# Designing a nanobody against an anti-sigma factor antagonist

The target is an anti-sigma factor antagonist from Streptomycetaceae, or possibly one domain of it.

Target sequence: MVIQGASGYGNGDADGQRFSVSVRPGVETVVVALSGELDHDTAAPLRDALEEAVSSGARRVLADCTGLSFCDSTGLNALLQARLAAEGTGARLELAALQPVVARMFQIAGADEVFRTYESLDEALAQD

Starting nanobody, numbered sequentially along the chain: EVQLVESGGGLVQAGGSLRLSCVASGITSNMEFAAWYRQPPGNERDWVATIVGDFTLYADSVKGRFTVSRDNAKNTLYLQMNSLEPEDTATYYCWDLQAAIWGQGTLVTVSS

All structures and outcomes here are computed predictions, and none has been confirmed by experiment.

## The CDR2 and CDR3 contacts

Q: The first step is T50F, in CDR2. Does it make the nanobody a weaker binder?

A: Yes, a far weaker one in the prediction. The binder's Thr50 hydrogen-bonds to the backbone of target Ala109, whereas the variant cannot be placed reliably. Phenylalanine has no hydroxyl for that bond, and its ring is probably too large so close to the target's main chain. The starting design remains the template, the best design so far, on which each step builds.

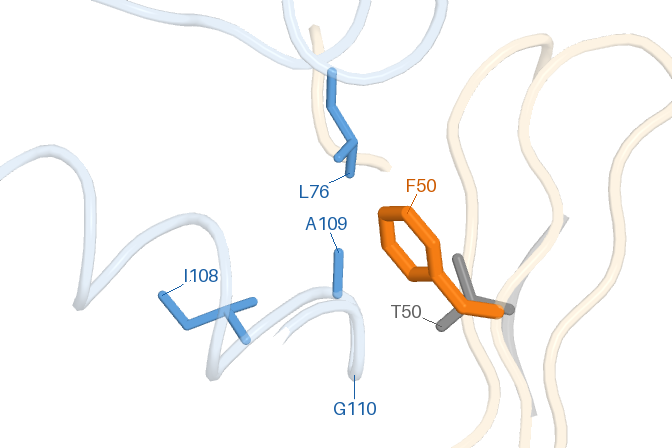
T50F laid onto the template's pose near target Ile108, Ala109 and Gly110, with the old side chain gray, the new one orange and target residues blue. Dashes in these pictures mark polar contacts in a single prediction; the text counts only contacts that most of the models share.

Q: Is binding diminished in the F55V variant, also in CDR2?

A: Yes, predicted binding is diminished. The binder's Phe55 lies across Leu80, Gln81 and Leu84 on a target helix, while valine reaches only Leu80. Being hydrophobic seems insufficient here without the size to span a helical turn.

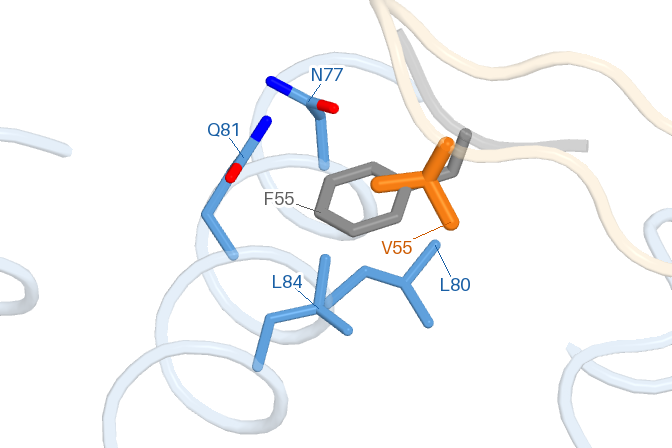
F55V beside target Leu80, Gln81 and Leu84.

Q: Does L97T, in CDR3, weaken binding?

A: Yes, it is predicted to. The binder's Leu97 rests against target Ser73 and Ala109, but threonine only grazes Ile108. A new hydrogen bond from binder Tyr37 to the backbone of target Gln107 does not make up the difference. The shorter, more polar side chain probably fills the space poorly.

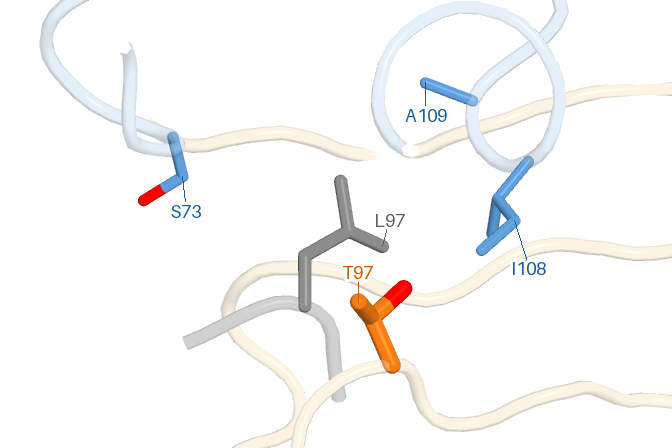
L97T beside target Ser73, Ile108 and Ala109.

## Hydrophobic side chains across the CDRs

Q: Would F33Q, in CDR1, leave the nanobody binding any differently from the template?

A: Yes, far more weakly, as modelled. The binder's Phe33 covers target Ser73, Thr74 and Asn77, of which glutamine keeps only Ser73. Binder Val52 also loses target Leu76. Although the ring's partners are polar, its broad, rigid face appears to suit them better than a flexible amide.

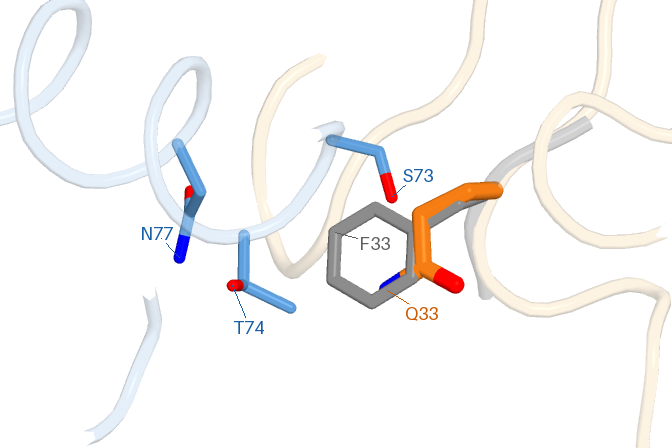
F33Q beside target Ser73, Thr74 and Asn77.

Q: Is L57T, in CDR2, favourable or unfavourable for binding?

A: Strongly unfavourable, by prediction. The binder's Leu57 makes a hydrophobic contact with target Val114, and with threonine no dependable arrangement of the complex emerges. A likely reason is that threonine is too short and polar to maintain that contact.

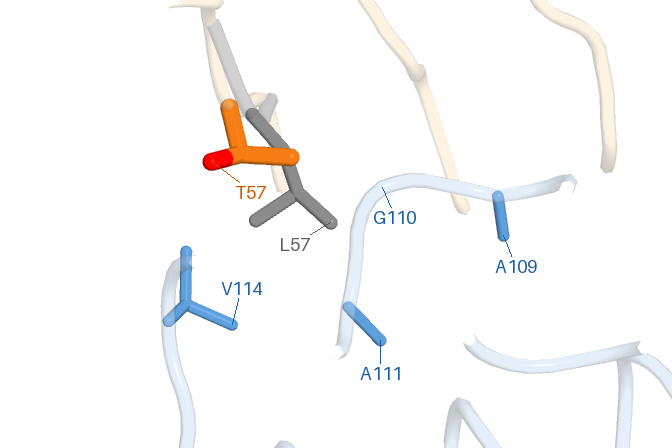
L57T laid onto the template's pose near target Ala111 and Val114.

Q: Any binding penalty from L97R, in CDR3?

A: Yes, a predicted penalty. Arginine trades leucine's contacts with target Ser73 and Ala109 for one with Met105. Binder Phe33 and Tyr37 pick up contacts, but Phe33 loses target Thr74, and binder Val52 loses target Asn77 and Leu80. The long, charged side chain may shift the nanobody at the expense of CDR2.

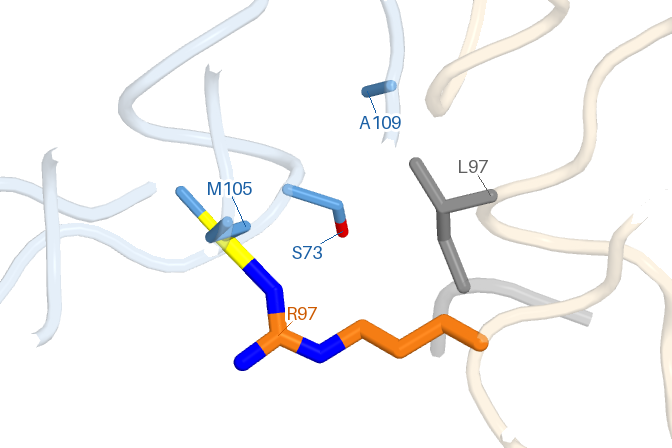
L97R beside target Ser73, Met105 and Ala109.

Q: Does the CDR2 mutation L57S make this a weaker binder?

A: Yes, it is expected to be far weaker. Where leucine meets target Val114, the serine variant has no trustworthy bound structure. Serine and threonine fare alike, which suggests that this position needs a sizeable nonpolar side chain.

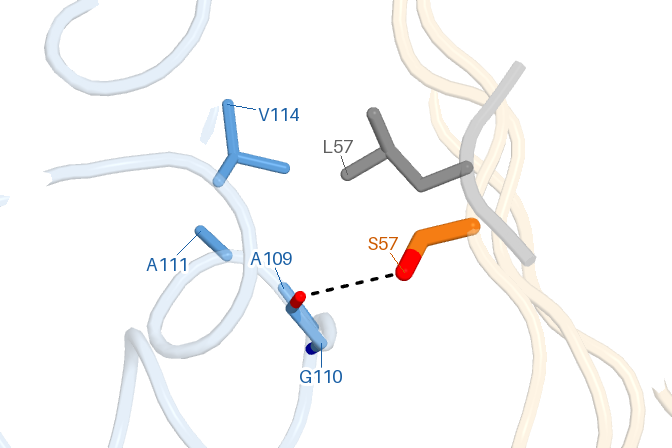
L57S beside target Ala109, Gly110, Ala111 and Val114.

## CDR2 along the target's Leu80 helix

Q: Is binding diminished in the V52A variant?

A: Yes, computed binding is diminished. The binder's Val52 nestles among target Leu76, Asn77 and Leu80, while alanine only brushes them. Valine's two methyl branches apparently supply the bulk needed to meet the helix.

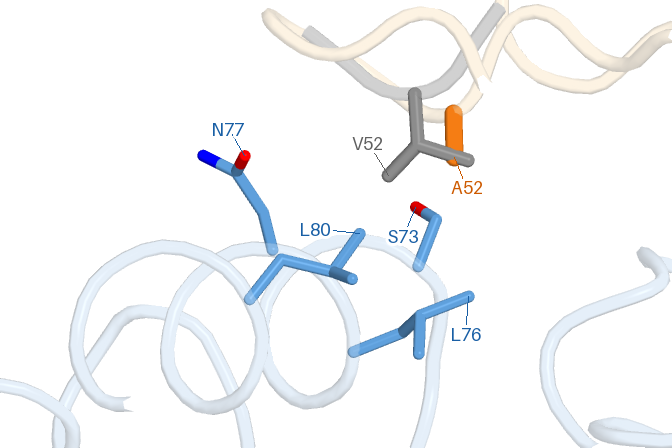
V52A beside target Leu76, Asn77 and Leu80.

Q: Does F55W weaken binding?

A: Yes, greatly, according to the prediction. Phenylalanine fits against target Leu80, Gln81 and Leu84, but the tryptophan variant finds no convincing placement. The larger double ring may be more than this surface can accommodate.

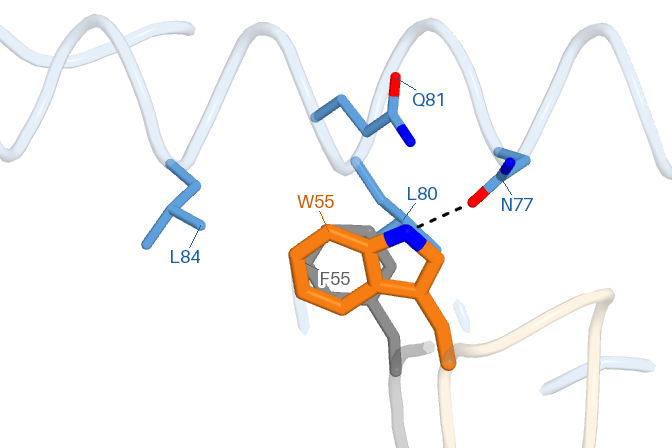
F55W beside target Asn77, Leu80, Gln81 and Leu84.

Q: Would the F55Y variant bind any differently from the template?

A: Yes, it is modelled to bind far more weakly, and its position on the target is uncertain. Tyrosine adds only a hydroxyl, which may be costly to bury near target Leu80 and Leu84, or may simply not fit. Phenylalanine thus outranks smaller, larger and more polar replacements, and the template is still the starting design.

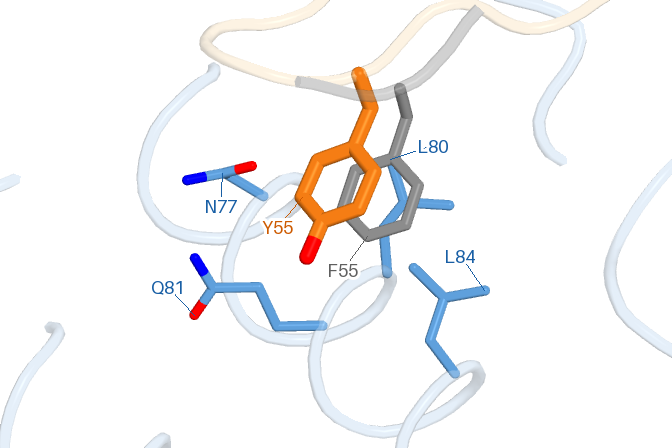
F55Y beside target Asn77, Leu80, Gln81 and Leu84.

## CDR1 and CDR2 around target Ser73 and Asn77

Q: Is E32D, in CDR1, favourable or unfavourable for binding?

A: Favourable in the prediction, so E32D joins the template. Neither glutamate nor aspartate holds a steady contact with the target, but other binder residues adjust. Phe33 gains target Met105 and Ala109 while losing Thr74. Binder Val52 gains a hydrogen bond from its backbone to target Asn77 while losing Leu80, and binder Leu97 leaves target Ser73. Shortening the side chain while keeping its charge may let CDR1 settle differently, an indirect effect.

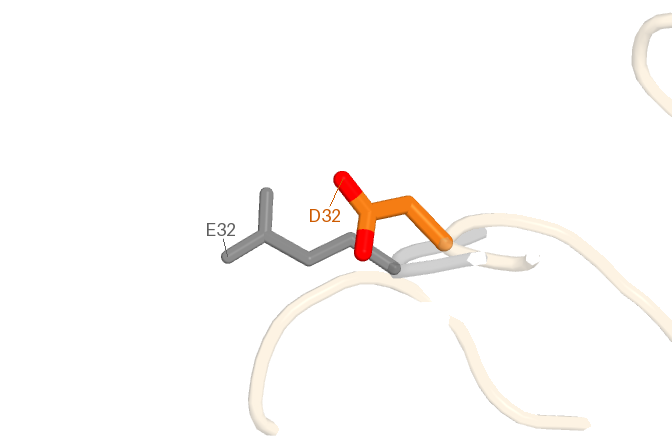
E32D, with no target residue close enough to be drawn.

Q: Any binding penalty from F33Y, at the next CDR1 position?

A: Yes, a computed penalty. In the new template, Phe33 touches target Ser73, Met105 and Ala109, whereas tyrosine touches Ser73 and Thr74. Binder Val52 regains target Leu80 but loses its bond to Asn77, and binder Leu57 and Leu97 lose target Leu80 and Ile108, respectively. The hydroxyl plausibly steers the ring away from its nonpolar partners. Phe33 stays.

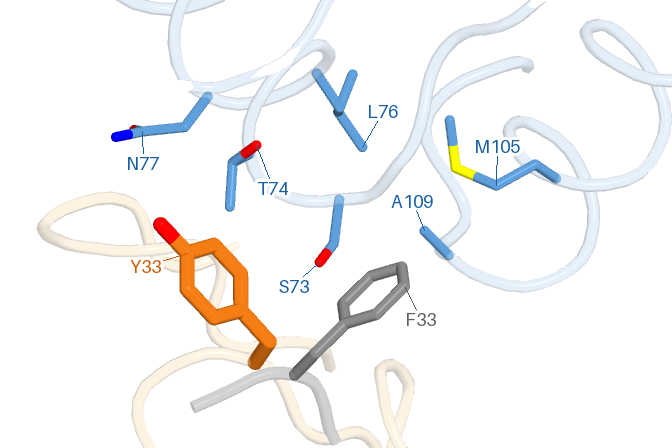
F33Y beside target Ser73, Thr74, Met105 and Ala109.

Q: Does V52G, in CDR2, make the nanobody a weaker binder?

A: Yes, a much weaker one, as predicted. Valine contacts target Leu76 and Asn77 and hydrogen-bonds to the latter through its backbone, while the glycine variant yields no reliable complex. As with alanine, lost bulk is a likely cause, and glycine may also loosen the loop.

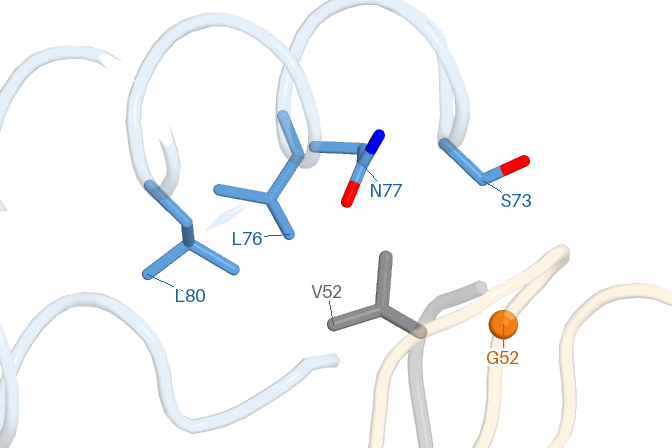
V52G beside target Leu76, Asn77 and Leu80.

Q: Is binding diminished in the G53L variant, one residue along in CDR2?

A: No, predicted binding is enhanced, and G53L joins E32D in the template. Glycine scarcely reaches target Asn77, whereas leucine lies against both Thr74 and Asn77. Binder Val52 recovers target Leu80 and gives up its backbone bond to Asn77, which now hydrogen-bonds to the backbone and side chain of binder Asp54. Leucine seems to fill unused space and may position the loop for those bonds.

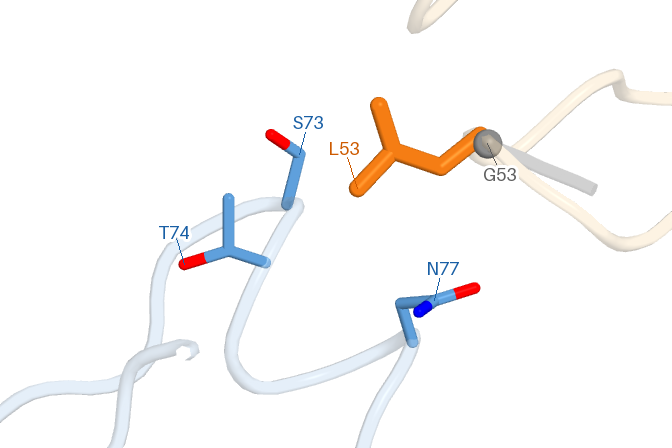
G53L beside target Ser73, Thr74 and Asn77.

## The CDR3 loop

Q: Does A100D weaken binding?

A: No, it is predicted to strengthen it, and A100D is carried into the template. Neither alanine nor aspartate touches the target consistently, so the contacts do not explain the gain.

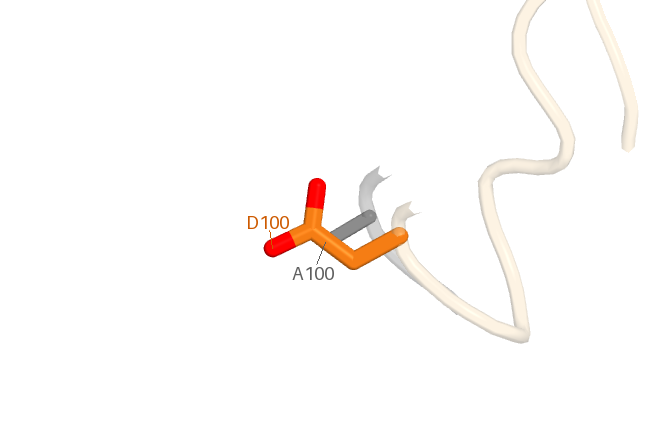
A100D, with no target residue near enough to be drawn.

Q: Would L97N leave the nanobody binding any differently from the template?

A: Yes, more weakly, as computed. In this template Leu97 sits against target Ile108 and Ala109, while asparagine only skims Met105. Binder Val52 gains target Ser73 but loses Asn77 and Leu80. Together with the threonine and arginine steps, this suggests that polar side chains suit the spot poorly. Leu97 stays.

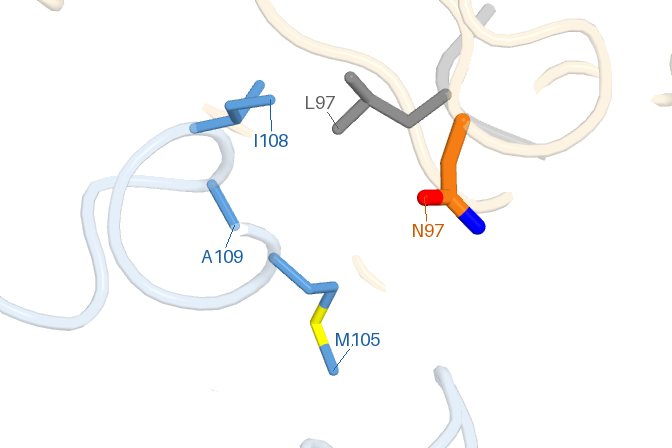
L97N beside target Met105, Ile108 and Ala109.

## The whole interface

The best design is E32D/G53L/A100D. It is predicted to bind far better than the starting nanobody, and its interface is modelled with confidence.

Final sequence: EVQLVESGGGLVQAGGSLRLSCVASGITSNMDFAAWYRQPPGNERDWVATIVLDFTLYADSVKGRFTVSRDNAKNTLYLQMNSLEPEDTATYYCWDLQADIWGQGTLVTVSS

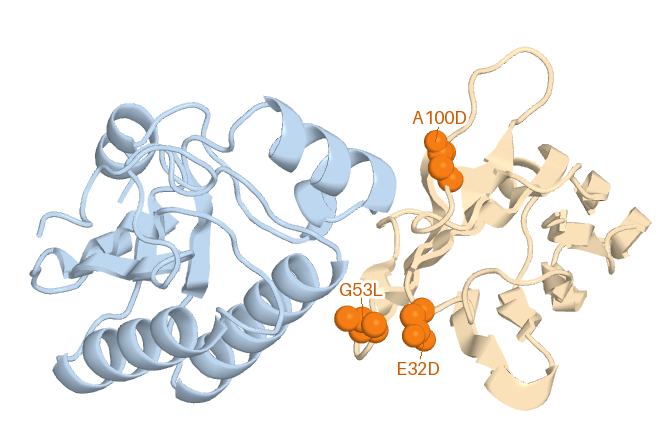
The final complex, with the target pale blue, the binder pale orange and the side chains that differ from the start as orange spheres.

The predictions favour a binder that lays closely fitted hydrophobic side chains over two largely helical stretches of the target, Ser73 to Leu84 and Met105 to Val114. On the first, they favour valine at binder position 52, leucine at 53 and phenylalanine at 55, with binder Asp54 hydrogen-bonding to target Asn77 and Gln81. Binder Phe33 and Leu57 bridge the two stretches.

On the second stretch, they favour leucine at binder position 97, against target Ile108 and Ala109, and the small, hydrogen-bonding threonine at 50, against the Ala109 backbone. Binder Tyr37 bonds to the backbone of target Ile108, binder Trp95 rests on that same residue, and binder Trp47 covers target Ala109, Gly110 and Glu113, though no step tests these three aromatic residues. Away from direct contact, aspartate is favoured at binder positions 32 and 100.

The changes the predictions disfavour in the binder are shrinking Val52, putting a bulky ring at position 50, replacing Leu57 or Leu97 with a polar residue, and exchanging Phe33 or Phe55, even for a residue as similar as tyrosine.